The starting design is a 64-residue minibinder that lays two helices against a tail protein from Eubacteriales. The target sequence shown may be just one domain of that protein.

Target: MDTNYRGYLMKVSDYVVSGKFFQEYKSTPNRQSDLNPWTDSTGLTHRNVLPHTRSTITFTTPPLYLEDKIELQRHFPKRTLVVIEYWNDETNDYASGNFYIPDVEFSVLMSYENTVLYRPITFELIEY

Starting design: MSLEEIIKELEEILEKVRRAKFALMTSPDGKEPEGKKAQKALNSLEEQVMIAIFRLRVELEKQQ

Modelled complex:
Amino acid sequence: MDTNYRGYLMKVSDYVVSGKFFQEYKSTPNRQSDLNPWTDSTGLTHRNVLPHTRSTITFTTPPLYLEDKIELQRHFPKRTLVVIEYWNDETNDYASGNFYIPDVEFSVLMSYENTVLYRPITFELIEY
Amino acid sequence: MSLEEIIKELEEILEKVRRAKFALMTSPDGKEPEGKKAQKALNSLEEQVMIAIFRLRVELEKQQ
């Protein structure tokens, strides 16, 4: 089957995110943000089509051992912009963009003295 | 079989489950209703294997 898919869903900078980190993966490409039309003082309506799309990527991990959680977390520093190459489900090809990493909620499934097993973690990434 | 060997067997099972799960999730079959149900089953299996491994690692640590 001839496709553009290369075996990974996303690559953050030079780091290919292992398939082991994906329980769910959704991309919502925002092809167009129609800036709300504005009307000038003469009553003339103006429209701007944004020169680029803004995509949203949401993925959920399986439960993670502490070491795997730390590995993944290193590549998604919160409140930063990172360059992500991702599989775009609408175009059936890879796209790249700058994505904002929001605050992430962590929930513990099990803990013992020196280690933790985390519940699935959800990342919602918004292209800027 | 030692506790360490049992853990190692379970870790191999986990790796296979993860590989199968990702392959299904990224395939056309994974978007069909039965494929989605299978993914949910694989998610549950993965979690239970991970919990089992975690509990056995705790037991091994107590023995040290």

On the binder's first helix, Phe22 rests against the target's Leu9, Gly19 and Phe22, with binder Met25 and Thr26 touching the same region. The second helix covers more ground. Its Glu46, Glu47 and Met50 follow the target loop from Pro62 to Tyr65, while its Phe54 lies between target Tyr65 and the hairpin running from Met110 to Leu117. The binder's tail end reaches target Tyr112.

Every structure and outcome here comes from computation, and no affinity has been measured. Each variant is built on, and compared with, the best design up to that point, called the parent sequence.

The predicted binding call for F22Q+E46P is a large loss. The variant has no reliable docked position, so only the old contacts can guide us. Glutamine puts a polar group where the binder's Phe22 covered a mostly nonpolar patch, and proline, replacing a contact with target Pro62, probably disturbs the second helix. Either could be responsible.

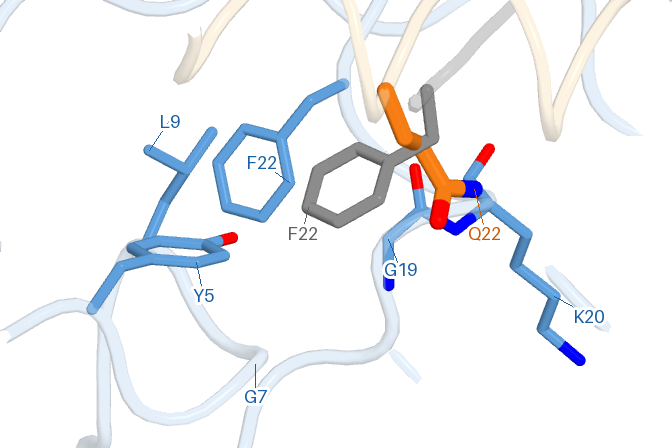
F22Q is shown near target Leu9, Gly19 and Phe22, with the old side chain gray, the new one orange and target residues blue. Throughout, dashed lines are the polar contacts of just the one model drawn; the text goes by what most predictions agree on, which may be fewer bonds.

Next comes I51T+F54M; relative to the parent sequence, predicted binding deteriorates. Binder Thr51 keeps target Met110 but loses Leu109. Binder Met54 reaches much of what the phenylalanine did, though not target Ser111 or Val116, and binder residues 61 and 62 come off target Tyr112. Less nonpolar bulk plausibly means a looser fit along the hairpin.

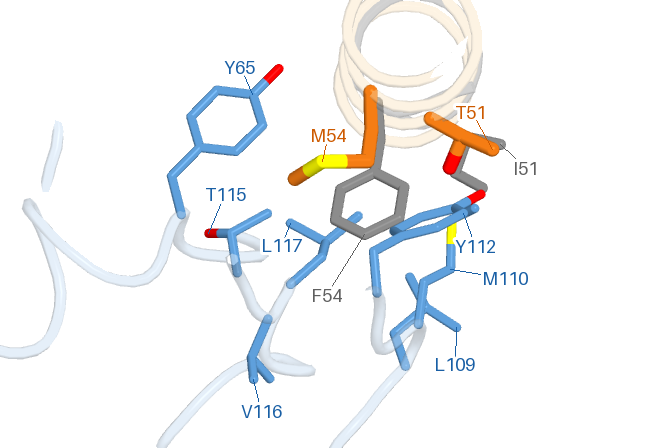
I51T and F54M are shown with target Tyr65, Leu109, Met110 and Leu117.

With R57H+K62P, the binder's computed affinity falls. Binder Arg57 only grazed target Tyr65, whereas Lys62 lay against target Tyr112, and neither replacement holds a steady contact. Lysine's long carbon chain can cover an aromatic ring, so losing it may matter, as may fraying of the helix end by proline.

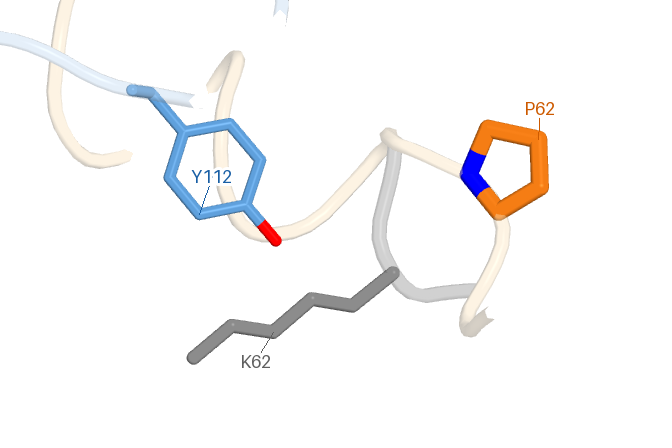
K62P is shown beside target Tyr112.

My read of the prediction for K21Y+M50V is a large loss in affinity. No convincing complex emerges. Binder Lys21 made only glancing contacts, but Met50 lay along target Pro63, Leu64 and Tyr65, with a backbone hydrogen bond involving the last. Short, branched valine probably cannot span that loop, although the tyrosine may share the blame.

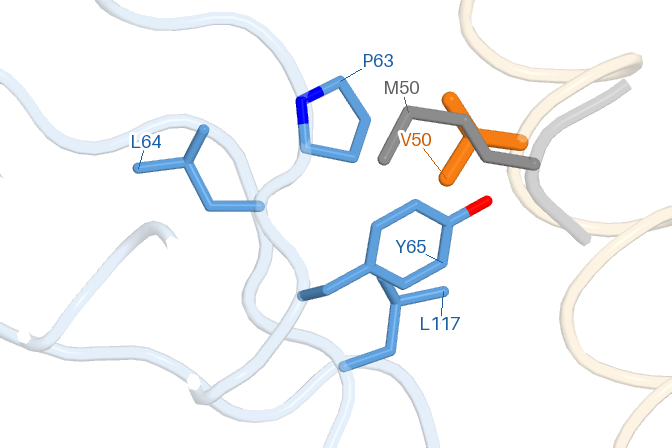
M50V is shown with target Pro63, Leu64, Tyr65 and Leu117.

If the binder takes F22Y+M50Q, the complex is predicted to form much less readily. Again the docking is uncertain. Both edits keep roughly the original shape while adding polar atoms, one facing target Leu9 and Phe22, the other facing the Pro63 loop. Burying such atoms is costly unless they find good partners, which may be the trouble here.

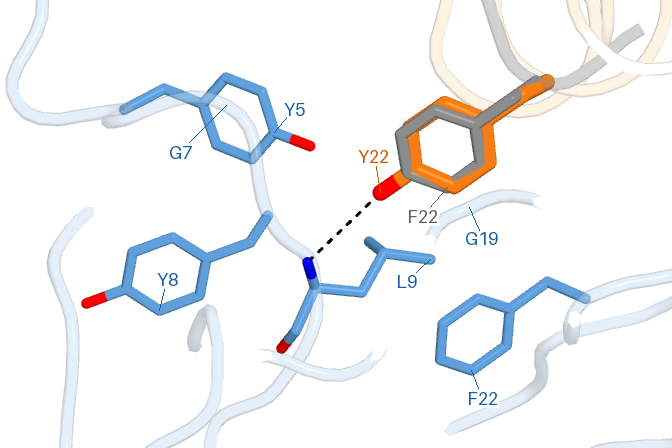
F22Y is shown with target Tyr5, Leu9, Gly19 and Phe22.

F54K+R57Y is the next modification, and expected affinity falls sharply. There is no trustworthy pose to inspect. The binder's Phe54 nestled among target Tyr65, Met110, Val116 and Leu117, a poor setting for a charge. That makes the lysine a likelier culprit than the tyrosine, whose predecessor hardly met the target.

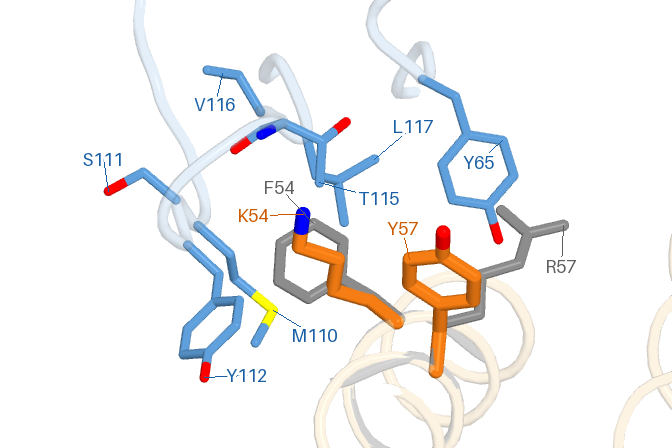
F54K and R57Y, with the variant laid onto the earlier design's pose, are shown near target Tyr65, Met110 and Leu117.

For L14K+F54E+R57Y, the predicted call is a large loss. This variant also fails to settle on the target, and it gives up binder Leu14, which brushed target Tyr65. Both signs of charge have now fared badly at binder position 54, suggesting a need for nonpolar surface. Both variants also carry R57Y, however, so the effects remain entangled.

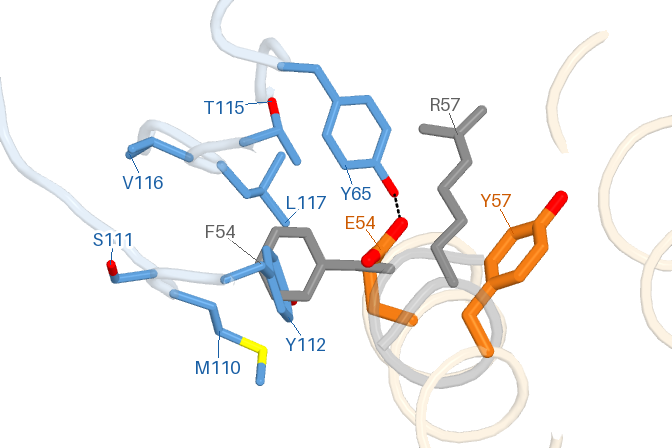
F54E and R57Y are shown with target Tyr65, Met110, Tyr112 and Leu117.

Now take K21Q+N43L; against the parent sequence, modelled binding deteriorates badly. Binder Asn43 sat against target Gln23, and Lys21 lightly touched target Phe22, Gln23 and Pro62. The edits remove a positive charge and place a greasy side chain by a polar one, but these modest contacts do not explain why no dependable pose remains.

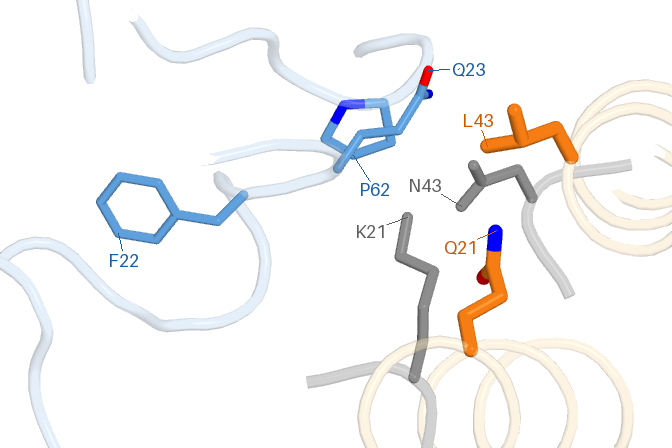
K21Q and N43L are shown with target Phe22, Gln23 and Pro62.

With K21R+Q39R, predicted affinity rises. Binder Arg21 hydrogen-bonds to the backbone of target Lys20 and Phe22 and lies against Gln23 and Pro62. Binder position 39, previously without a steady contact, now bonds to the backbone of target Gln23 and forms a salt bridge with Glu24. Arginine's reach and multiple hydrogen-bond donors seem well suited to these exposed carbonyls. Both edits enter the parent sequence.

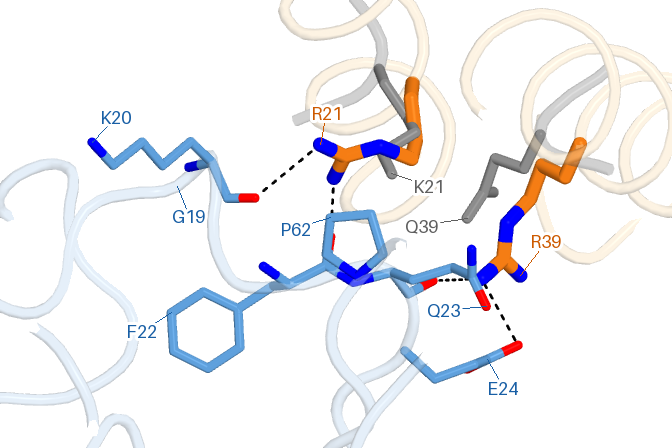
K21R and Q39R are shown with target Lys20, Phe22, Gln23, Glu24 and Pro62.

Going by the model, F22W+E47K means a probable loss in affinity. Binder Trp22 touches the same target residues as the phenylalanine, so its larger ring gains no new partner. Binder Lys47 keeps target Pro63 but loses Leu109, which the glutamate reaches in this parent. That lost contact or an awkward tryptophan fit could account for the decline.

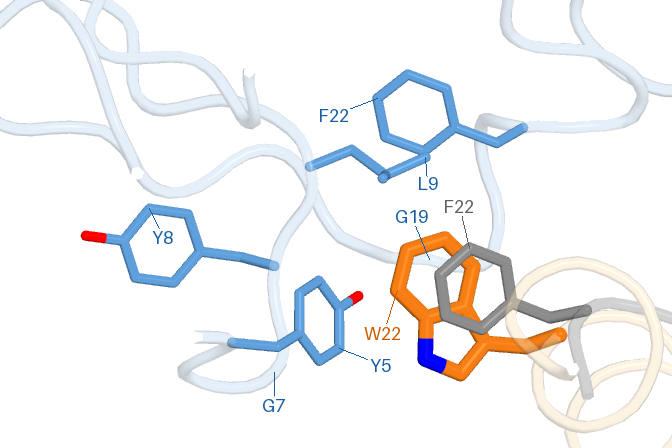
F22W is shown with target Tyr5, Leu9, Gly19 and Phe22.

Given R21Y+F22M+E46L, the complex is expected to form far less readily. Binder Tyr21 swaps the arginine's backbone bonds for one to target Gln23. Binder Met22 merely grazes target Gly19, leaving the Leu9 patch, and Leu46 only skims target Pro62 and Pro63. The binder's Arg39 also loses its backbone bond and its Met50 slips off target Leu64, so the loosening appears to involve both helices.

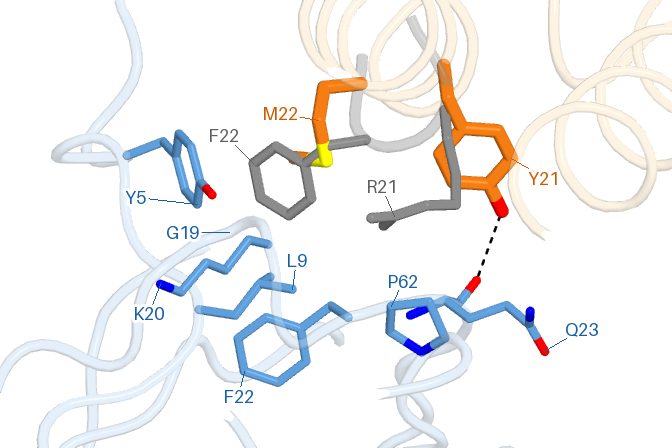
R21Y and F22M are shown with target Leu9, Gly19, Lys20, Phe22 and Gln23.

The binder is next altered through E46R+E47D, and its computed affinity falls. Binder Arg46 stays on target Pro62 and adds a hydrogen bond to Gln23, while the shorter Asp47 loses target Leu109. Around them, binder Arg21 shifts a backbone bond from target Lys20 to Gln23, and binder Arg39 and Asn43 lose contacts with that glutamine. The new bond may simply displace existing ones.

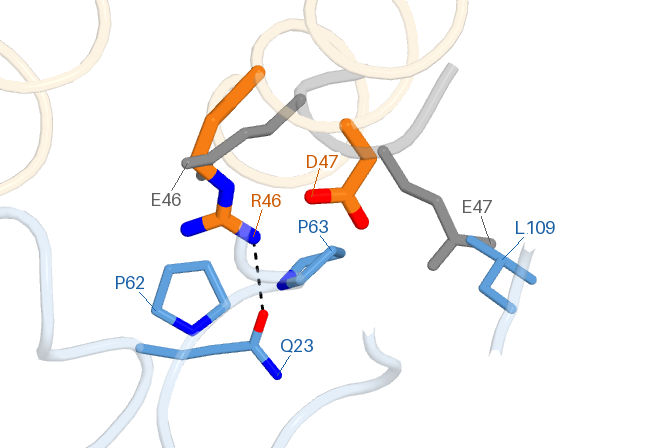
E46R and E47D are shown with target Gln23, Pro62, Pro63 and Leu109.

The predicted binding call for M25L+E61R is a gain. Binder Leu25 keeps target Phe22, Gln23 and Glu24, though not Tyr25. Binder Arg61 lies against target Tyr112 and Thr115, giving up a hydrogen bond to Asn114 but removing a negative charge from beside Glu113. Relief of that repulsion is a plausible cause, though leucine may contribute. Both edits are carried forward.

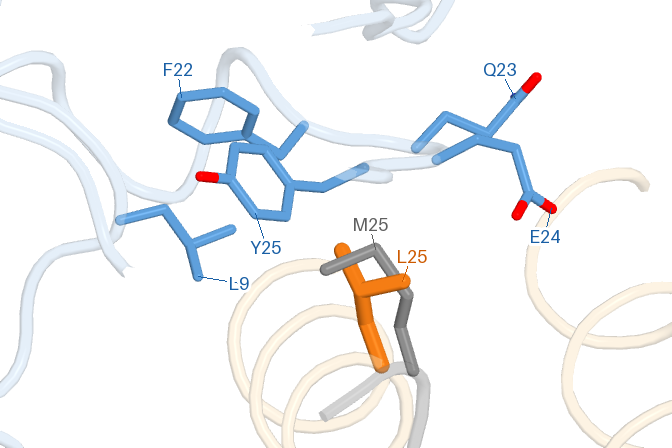
M25L is shown with target Phe22, Gln23, Glu24 and Tyr25.

Next is T26L+E46M+M50S; relative to the parent sequence, predicted binding deteriorates steeply. The model finds no firm placement. Binder Thr26 touched target Leu9 and Glu46 touched target Pro62, but the largest sacrifice is probably binder Met50, since serine is too small and polar to cover the Pro63 loop.

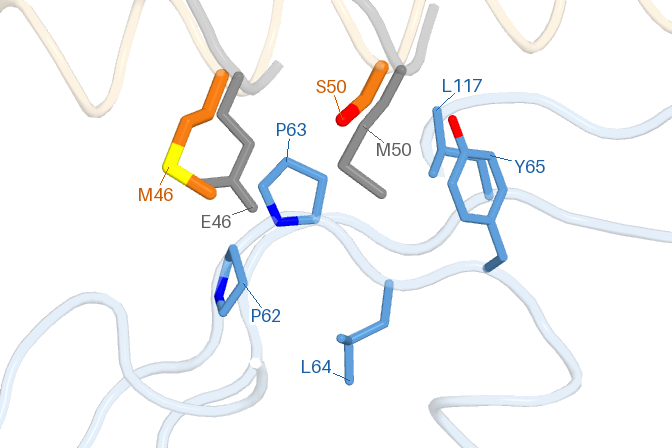
E46M and M50S are shown with target Pro62, Pro63, Leu64 and Tyr65.

With R18Q+E47L+R61I, modelled affinity rises. Binder Gln18 still just brushes target Lys20, now without a like charge. Binder Leu47 lies on target Pro63, and Ile61 keeps target Tyr112 while dropping Thr115. Elsewhere, binder Ile53 gains target Tyr65, while binder Ile51 and Phe54 lose target Leu109 and Tyr112, respectively. The contacts are no more extensive, so the benefit may lie in setting nonpolar side chains against the two rings. All three edits join the parent sequence.

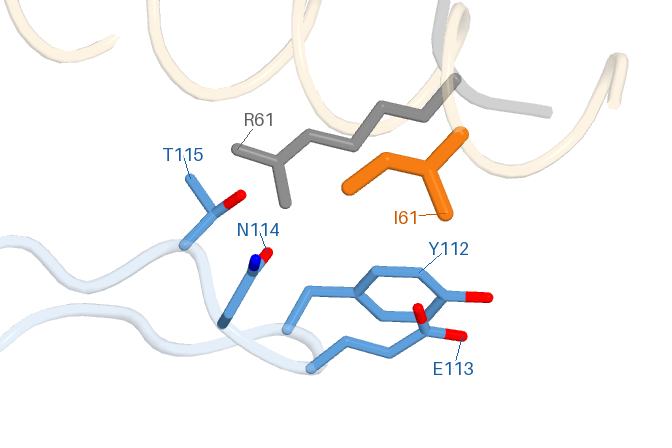
R61I is shown with target Tyr112, Glu113, Asn114 and Thr115.

I read the prediction for L14A+F22Y+M50W as a large loss in affinity. Binder Tyr22 keeps its packing and even adds hydrogen bonds to target Tyr5 and the Leu9 backbone. But binder Trp50 loses target Pro63 and Leu64, Ala14 no longer reaches the target, and both binder Arg21 and Arg39 lose a backbone bond. Tryptophan may be too bulky to follow the loop as methionine does.

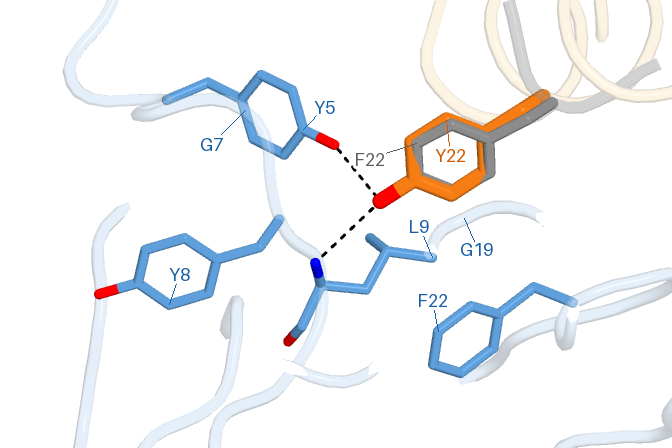
F22Y is shown with target Tyr5, Leu9, Gly19 and Phe22.

If the binder undergoes L47A+K62M, the modelled complex forms much less readily. Binder Ala47 scarcely reaches target Pro63, and Met62 only skims target Tyr112. Binder Ile51 regains target Leu109, but Arg21, Arg39 and Ile53 each lose a contact with the target. Weakening two separate supports may let the binder shift.

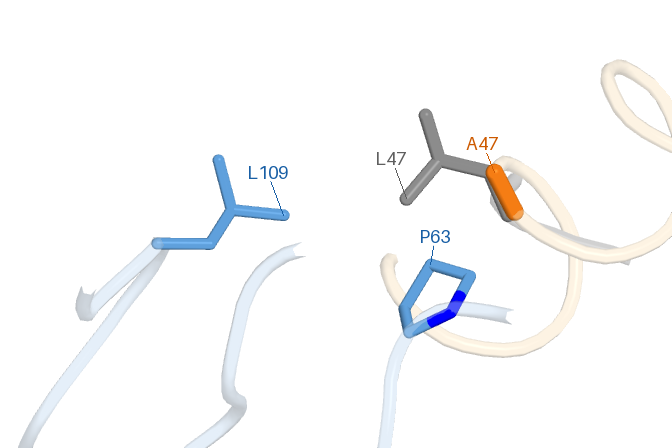
L47A is shown with target Pro63 and Leu109.

Q18M+R21Y is the following change, and expected affinity falls. Binder Met18 picks up target Pro62, and binder Arg57 gains target Tyr65 and a salt bridge to Glu67. Binder Tyr21, however, bonds only to the backbone of target Gln23, where arginine held Gly19, Lys20 and Phe22, and binder Arg39 loses its backbone bond. A single hydroxyl seems a poor substitute for arginine's several donors.

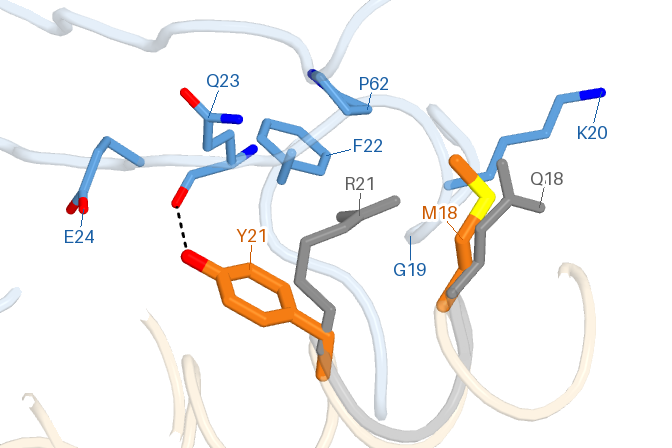
Q18M and R21Y are shown with target Gly19, Lys20, Phe22, Gln23 and Pro62.

The predicted call for L25I+R57E is a large loss. Binder Ile25 loses target Glu24, and Glu57 no longer grazes target Tyr65. Binder Arg21 and Arg39 each drop a backbone bond and Ile53 leaves target Tyr65, although binder Lys31 gains a salt bridge to target Asp89. Isoleucine's branching or the charge reversal may nudge the pose, but the direct contact changes look small for such a drop.

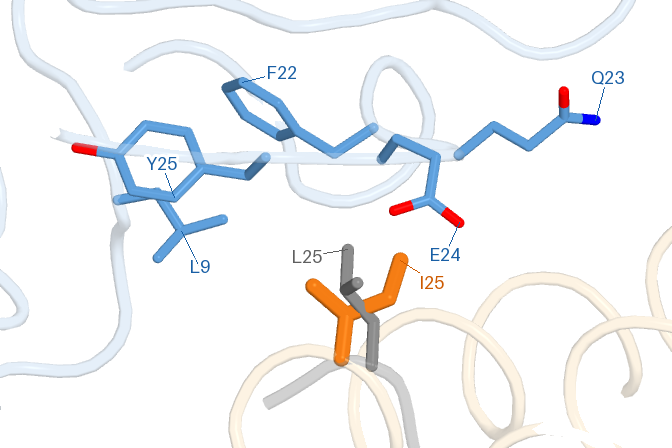
L25I is shown with target Phe22, Gln23, Glu24 and Tyr25.

The best design overall carries R18Q+K21R+M25L+Q39R+E47L+E61I. It has a confidently modelled interface and is predicted to bind far better than the start.

Final design: MSLEEIIKELEEILEKVQRARFALLTSPDGKEPEGKKARKALNSLELQVMIAIFRLRVELIKQQ

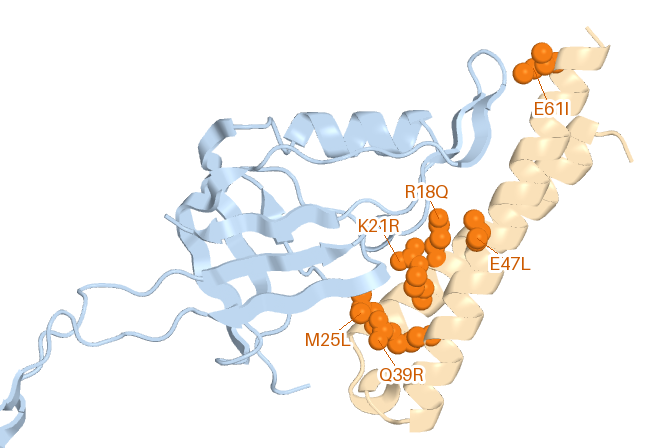
The whole final complex is shown with the target pale blue, the binder pale orange and side chains that differ from the start as orange spheres.

The predictions favor a nonpolar center with hydrogen bonds along one edge, though no edit was tested alone. The center consists of binder Phe22 on the target's Leu9 patch, Met50 along the Pro63 loop, and Phe54 with Ile51 against the Met110 hairpin. Every variant that replaced one of these fared worse. At the edge, the predictions favor arginines at binder positions 21 and 39, reaching the target backbone between Gly19 and Gln23 and the charge of Glu24, with Leu25 alongside. They also favor leucine at binder position 47 on target Pro63, and Ile61 and Lys62 on target Tyr112.

The things to avoid, on these predictions, are charge at binder position 54, smaller, polar or much bulkier residues at 50, proline within the second helix, and probably an acid at 61 beside target Glu113. Binder Asn43, Glu46 and Arg57 also seem best left alone. A new hydrogen bond or salt bridge is unlikely to help if it comes at the expense of the existing packing or the arginines' hold on the target backbone.